# What makes a nanobody better against a DUF192 domain-containing protein?

The target is a DUF192 domain-containing protein from Leptospira: MKTRIGILLVLLTLSVCKQAESFPSQTNTPEVLFGSVADRVLKLEIANNPSTRATGLMYRTKLGEDEGMLFVFPRPDYLSFWMKNTLIPLSIGYFSEDMRLLESFDMKPNQTEEVYNARKPAMYALEVNQGWFAKHKIGKDAVLTLERKVSARD

The starting nanobody, numbered sequentially along the chain: QVQLAETGGGLVQPGGARTLSCAASESNIVFGAMGWYRQAPGKPRELVAEILTTGLPVYGDSLKGRFTISRDNAANTVNLQMNNLAPEDTALYYCNAGPHYTSKPYEYWGQGTQVTVSS

Predicted structure:
Amino acid sequence: MKTRIGILLVLLTLSVCKQAESFPSQTNTPEVLFGSVADRVLKLEIANNPSTRATGLMYRTKLGEDEGMLFVFPRPDYLSFWMKNTLIPLSIGYFSEDMRLLESFDMKPNQTEEVYNARKPAMYALEVNQGWFAKHKIGKDAVLTLERKVSARD
Amino acid sequence: QVQLAETGGGLVQPGGARTLSCAASESNIVFGAMGWYRQAPGKPRELVAEILTTGLPVYGDSLKGRFTISRDNAANTVNLQMNNLAPEDTALYYCNAGPHYTSKPYEYWGQGTQVTVSS
């Protein structure tokens, strides 16, 4: 990982500042891309490493109508999600390794008594505003398509 | 088994300060949030502060800006600096850590450390 640091930190308030070049952004800059489920386009924030997956949408106060977070795992597994510290009403869709919708759930804000379990191995989880799947009549076997390939970084 | 080890509790005079510290026993687990809850006798447990892996802190409504939370992701530790303590801050303070998603298990709690503010 290449990291470039700006010269600004070397100089105090009265010091001459030098422009620093770019730095790698894989750890702190959210990866965003466009995808679709069936024919419905989404702007997706990607959670494909332990840190971004562990944080999810915690404490977010809004999510645009056709925006979501796509959780990407290194292999199919029986996934479980809950709504601890998650303020927005969400729906989750579990997708197979072949990127087909397996099932979806509506999830209550701040709910930690119930865990929303995938009943089949999933490799992707998509969080959107609650009711998004129903509103767009998106059901089992709907295809998730991304503008570029994404993989788990662990 | 993940264990959360809390330190820094004890007796303090009004107006005093304390730093609570919590360390997770396994450093290879990434917690989406780490933080502190408290429970005074006869009251429900309430959020004091928590902090995301990104460094975003969240404070409970009753703190009046007197507390500061920080975490060290590499060490899996979280610290709570409590200033200008008052008798109303007397409580059992619990460390809490957990992810947004669960693969197993889910949420961890410390045993609690008592902070007592006496006049």

Structures and binding outcomes here are all computed from models, and none has been tested in the laboratory.

## 1. N96T + E107V

Would you expect N96T + E107V, made together in the starting design, to destabilise the binder–target complex?

Yes, the complex is predicted to be less stable, so the starting design remains the parent sequence. Both mutations sit in CDR3. N96T trades an amide side chain for a smaller one with a hydroxyl, and E107V replaces a negative charge with a nonpolar side chain. Neither the parent nor the variant is placed on the target with confidence, so no contact can account for the drop. Because the mutations arrive together, the loss can't be assigned to either one.

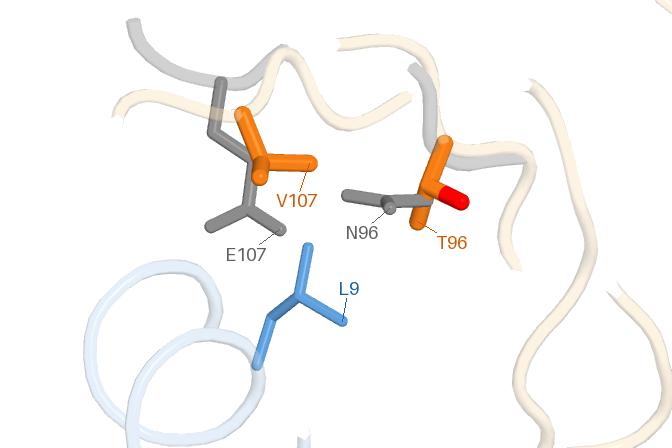
N96T + E107V near the target's L9, with the old binder laid onto the new pose; old side chains are gray, new ones orange and target residues blue. In every panel, a dashed line is a polar contact in that particular model; a bond that most other predictions lack is treated as absent in the text.

## 2. V30S

Does V30S weaken or strengthen binding to the target?

Neither; predicted binding holds about steady, and the parent sequence is kept. V30 lies in CDR1, and the mutation replaces a nonpolar side chain with a smaller, polar one. The model gives no dependable position for the binder before or after the change. The result therefore says little about what residue 30 does at the interface, only that this swap makes no clear difference in this background.

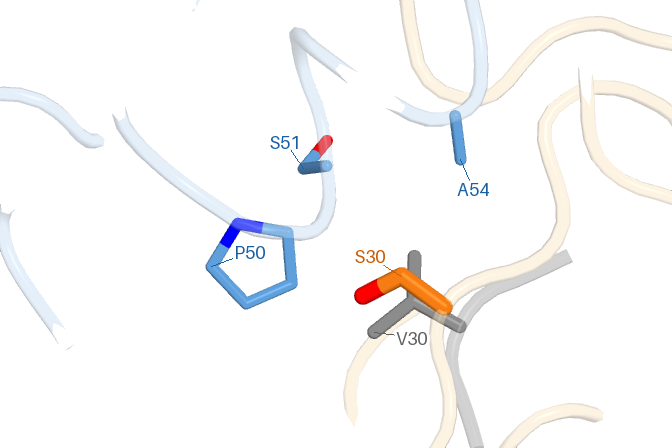
V30S in close-up, with the target's P50, S51 and A54.

## 3. L52F

Is it true that L52F would leave binding to the target unaffected?

No, binding is predicted to drop, and the parent sequence stays as it was. L52 is in CDR2. Phenylalanine keeps the position nonpolar but brings a bulkier, aromatic ring. With no reliable pose for either version, the contacts don't explain the loss. The ring's extra size may be a problem, but that is only a possibility here.

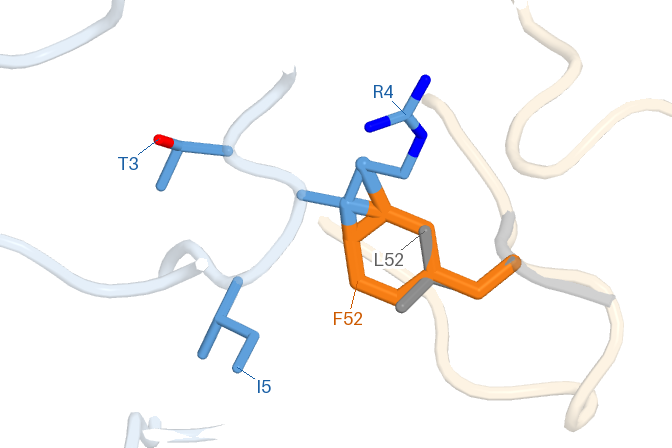
L52F near the target's T3, R4 and I5, with the old binder laid onto the new pose.

## 4. P99A + S103G

Does P99A + S103G impair binding of this binder to the target?

No, it improves predicted binding by a large margin, and the variant becomes the new parent sequence. Both mutations are in CDR3, and both shrink a side chain. The starting design had no trustworthy pose, whereas this variant has interpretable contacts. A99 rests against the target's A54, and its backbone hydrogen-bonds to W82. G103 makes only slight contact with the target's S80. Smaller side chains may let the loop settle more closely against the target. The two mutations were not separated, so the credit belongs to the pair.

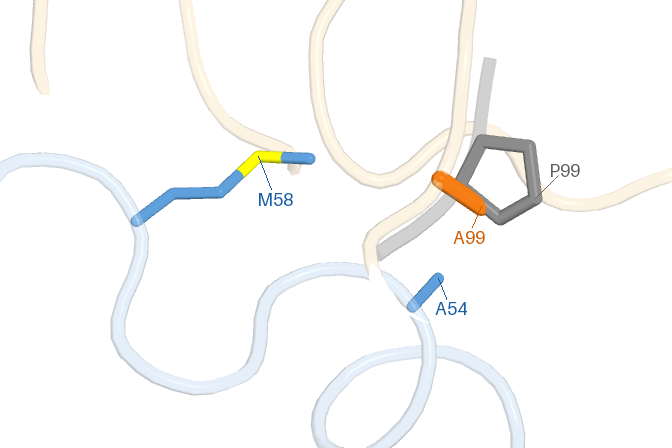
P99A in close-up, with the target's A54 and M58.

## 5. G32D

Explain whether the G32D variant gains or loses affinity for the target compared with the parent sequence.

It loses affinity, and the predicted loss is large; the parent sequence, with A99 and G103, is retained. G32 is a CDR1 residue that lightly touches the target's A54, T55 and M58. Once aspartate replaces it, the model no longer places the binder confidently. Glycine has no side chain to accommodate, so the likely trouble is that a larger, charged group does not suit this close, partly nonpolar spot.

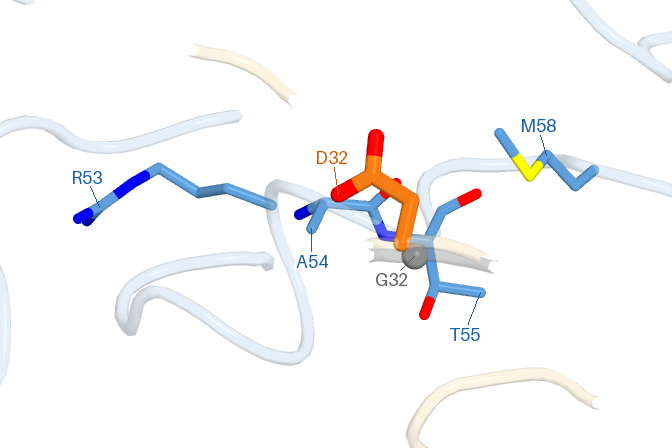
G32D with the target's R53, A54, T55 and M58, the variant laid onto the earlier design's pose.

## 6. F31E

How would F31E change the binder's engagement with the target?

It is predicted to weaken engagement, so the parent sequence carries on unchanged. In CDR1, F31 has only light contact with the target's A54, while E31 sits against P50. Other contacts shift too. Y101 gains a backbone-to-backbone hydrogen bond with A54, and T102 now packs there. In exchange, T102 loses its backbone bond with S80, V30 loses P50, and L52 loses M58. Swapping an aromatic side chain for a charged one probably suits this region poorly, though the rearrangement makes the exact cause uncertain.

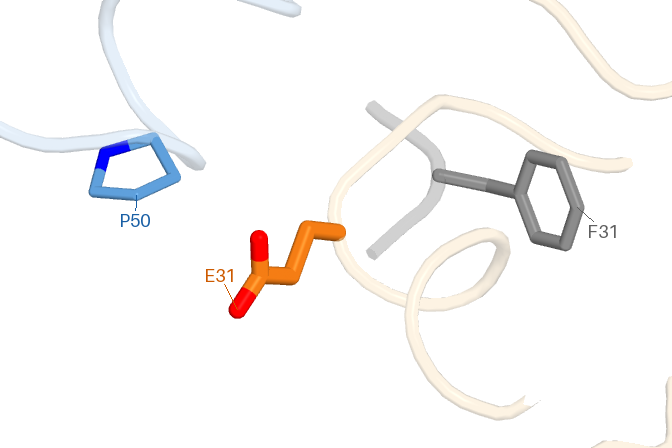
F31E with the target's P50, the old binder laid onto the new pose.

## 7. N96M

Would you expect N96M to destabilise the binder–target complex?

Yes, the complex is predicted to be much less stable, and the parent sequence remains in place. N96, in CDR3, hydrogen-bonds to the target's K84. M96 still lies against K84, but the hydrogen bond is gone. The likely reason is polarity: asparagine's amide can pair with the charged lysine, while methionine's largely nonpolar side chain is a poor substitute. Touching the same target residue is evidently not enough.

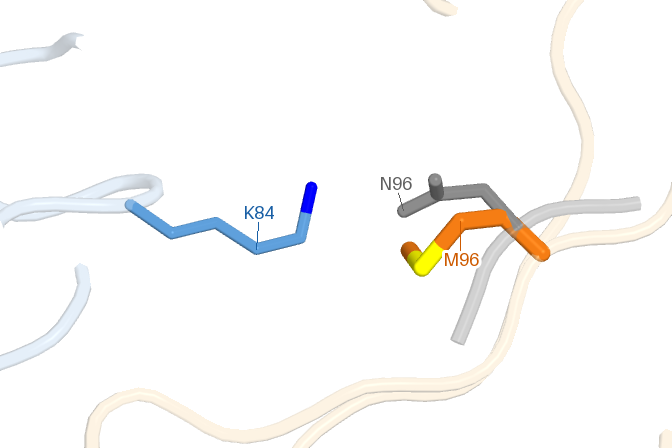
N96M in close-up, with the target's K84.

## 8. T53S + T102M

Does T53S + T102M weaken or strengthen binding to the target?

Neither; binding is predicted to be about the same, and the parent sequence is not replaced. In CDR2, T53 hydrogen-bonds to the target's S51 and T55, and S53 keeps both bonds, plausibly because serine retains the hydroxyl. In CDR3, T102 loses its backbone-to-backbone hydrogen bond with S80, leaving M102 with a slight touch on that residue. The combined result is neutral, but it can't show whether each mutation is neutral alone or whether small effects cancel.

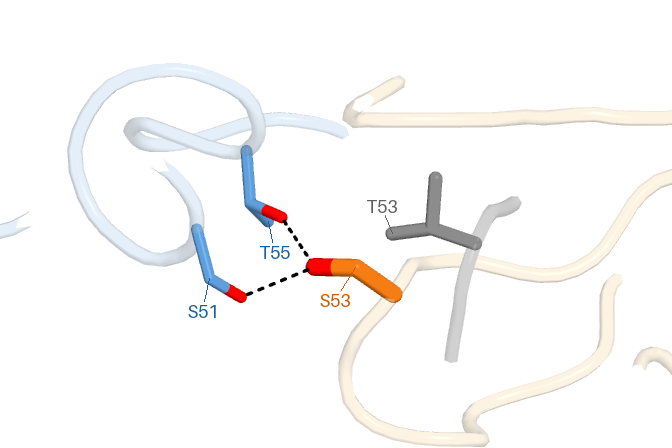
T53S in close-up, with the target's S51 and T55.

## 9. L52H

Is it true that L52H would leave binding to the target unaffected?

No, binding is predicted to drop sharply, and the parent sequence stands. L52 packs against the target's T55, M58 and Y59 from CDR2. With histidine there, the confident pose disappears. A more polar ring is probably a weaker match for this largely nonpolar contact. Polarity cannot be the whole story at this position, however, since the nonpolar L52F was also predicted to be worse in the starting background.

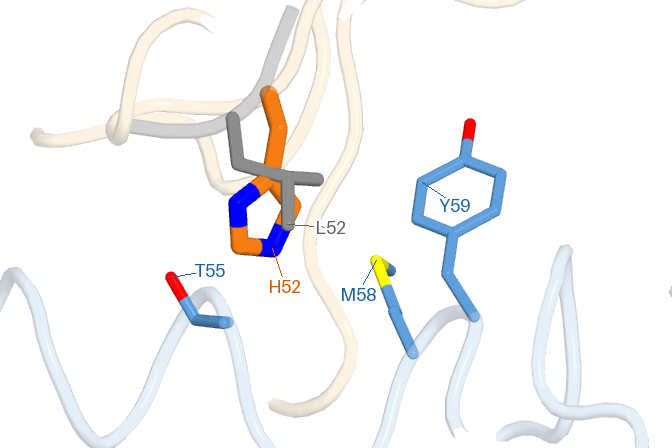
L52H in close-up, with the target's T55, M58 and Y59.

## 10. F31R

Does F31R impair binding of this binder to the target?

Yes, predicted binding is badly impaired, and the parent sequence is kept. F31 in CDR1 makes only a light contact with the target's A54, yet the arginine variant has no confident placement at all. As with F31E, an aromatic residue gives way to a charged one. Since opposite charges both do harm here, losing the aromatic, nonpolar character is a more likely cause than the sign of the charge.

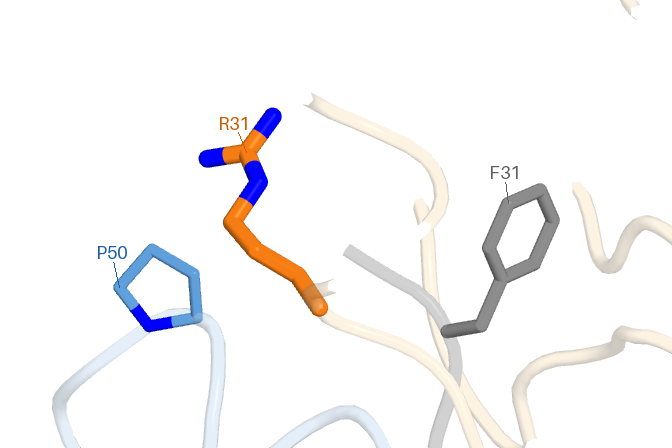
F31R in close-up, with the target's P50.

## 11. T53N

Explain whether the T53N variant gains or loses affinity for the target compared with the parent sequence.

It gains affinity in the prediction, and T53N joins A99 and G103 in the new parent sequence. At this CDR2 position, T53 hydrogen-bonds to the target's S51 and T55. N53 keeps the bond to T55, forms one to the backbone of S51, and also packs against S51. Asparagine's longer, polar side chain probably lets it combine hydrogen bonding with closer packing.

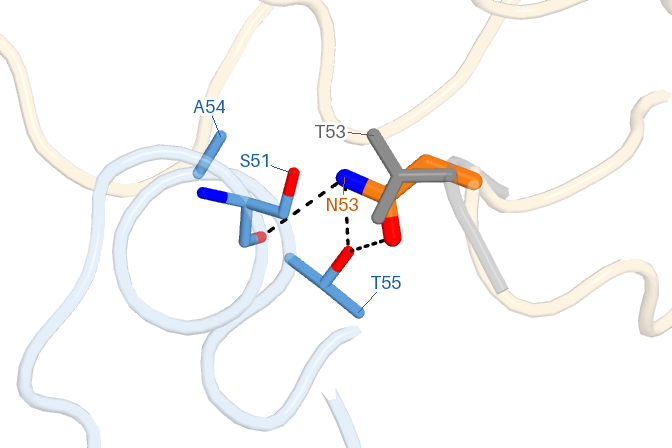
T53N in close-up, with the target's S51, A54 and T55.

## 12. N53L

How would N53L change the binder's engagement with the target?

It is predicted to weaken engagement, so N53 stays in the parent sequence. L53 still packs against the target's S51, but the hydrogen bonds to the S51 backbone and to T55 are lost. Neighbouring L52 also gives up its packing on T55. Leucine is similar in size to asparagine but nonpolar, so the missing hydrogen bonds are the likely cost.

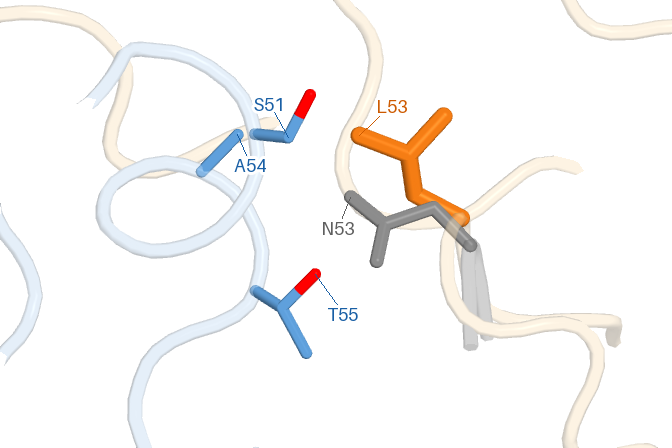
N53L in close-up, with the target's S51, A54 and T55.

## 13. G32K

Would you expect G32K to destabilise the binder–target complex?

Yes, a large loss of stability is predicted, and the parent sequence is unchanged. G32 again makes light contacts with the target's A54, T55 and M58, and the lysine variant has no confident pose. Aspartate failed here in the same way despite its opposite charge. That points to the added bulk or the presence of any charge, rather than one particular sign.

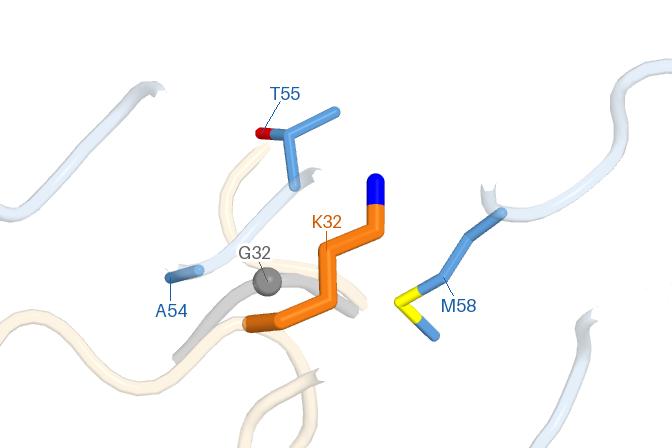
G32K in close-up, with the target's A54, T55 and M58.

## 14. E50K

Does E50K weaken or strengthen binding to the target?

It weakens predicted binding severely, and the parent sequence is retained. E50, in CDR2, forms a salt bridge with the target's K84, hydrogen-bonds to Y59 and N85, and packs against Y59. No confident pose survives the mutation. Charge offers the simplest explanation: lysine would set a positive group near K84, likely replacing attraction with repulsion.

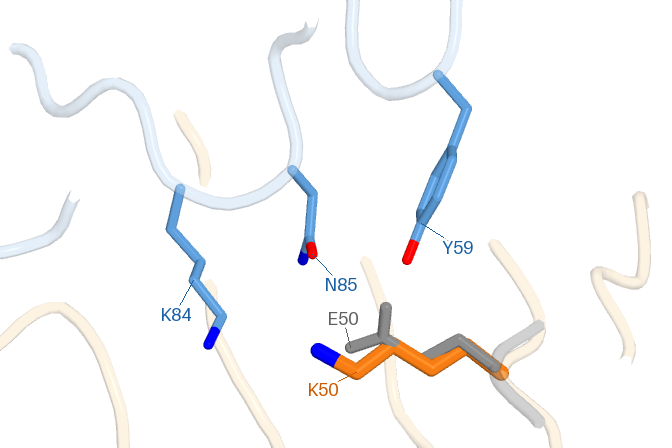
E50K in close-up, with the target's Y59, K84 and N85.

## 15. H100M

Is it true that H100M would leave binding to the target unaffected?

No, binding is predicted to rise, and the variant becomes the parent sequence. In CDR3, H100 has many contacts: a backbone-to-backbone hydrogen bond with A54, side-chain hydrogen bonds to T86, E127 and the backbone of W82, and packing on G56, F71, F81, T86 and E127. M100 simply packs against A54 and F81.

Elsewhere, V30 gains packing on S51, N53 gains a hydrogen bond to S51, and G103 gains a backbone bond with S80. Packing is lost between E50 and Y59, L52 and T55, and N53 and S51. Contacts alone don't clearly explain the gain; methionine's nonpolar side chain may simply suit A54 and F81 better.

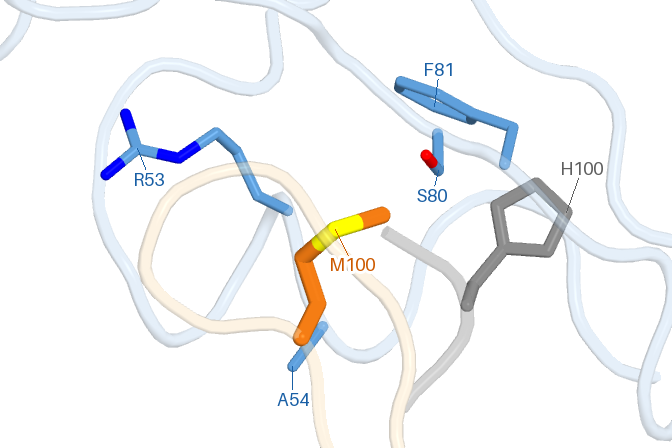
H100M with the target's R53, A54, S80 and F81, the old binder laid onto the new pose.

## Which design comes out best?

The H100M variant does, carrying T53N, P99A, H100M and S103G, and it is predicted to bind far better than the starting design.

The final sequence: QVQLAETGGGLVQPGGARTLSCAASESNIVFGAMGWYRQAPGKPRELVAEILNTGLPVYGDSLKGRFTISRDNAANTVNLQMNNLAPEDTALYYCNAGAMYTGKPYEYWGQGTQVTVSS

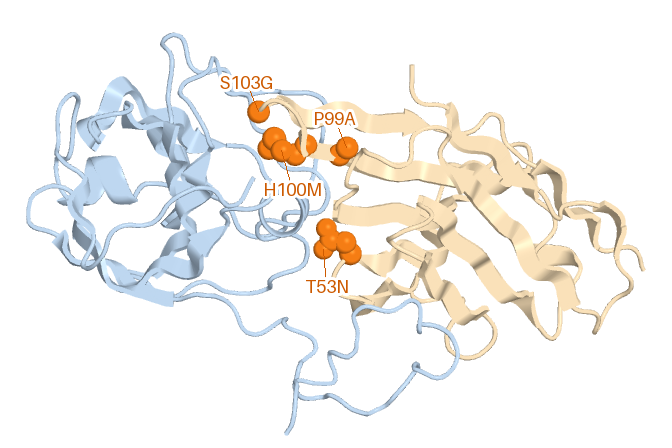
The whole final complex, with the target pale blue, the binder pale orange and the side chains that differ from the start shown as orange spheres.

## What does this target want from a binder?

The predictions favor a mix of well-placed polar groups and compact nonpolar contacts. Near the target's K84, they favor a negative charge at 50 and asparagine at 96. In the final model E50 hydrogen-bonds to Y59 and N85, while E107 forms the salt bridge with K84. Keeping E107 is sensible, but its loss was tested only alongside N96T.

Position 53 favors a side chain that can hydrogen-bond to S51 and T55: asparagine is the best seen, and leucine is worse. Position 52 favors leucine, packed on M58 and Y59, over both phenylalanine and histidine. Position 100 favors methionine, against A54 and F81, over histidine.

In CDR1, the predictions favor leaving G32 without a side chain and keeping F31 aromatic; charged replacements at either position are best avoided. Small residues at 99 and 103 are favored as a pair, with their separate shares unknown. V58, K104 and P105 also touch the target in the final model, but none was varied, so their preferences remain open.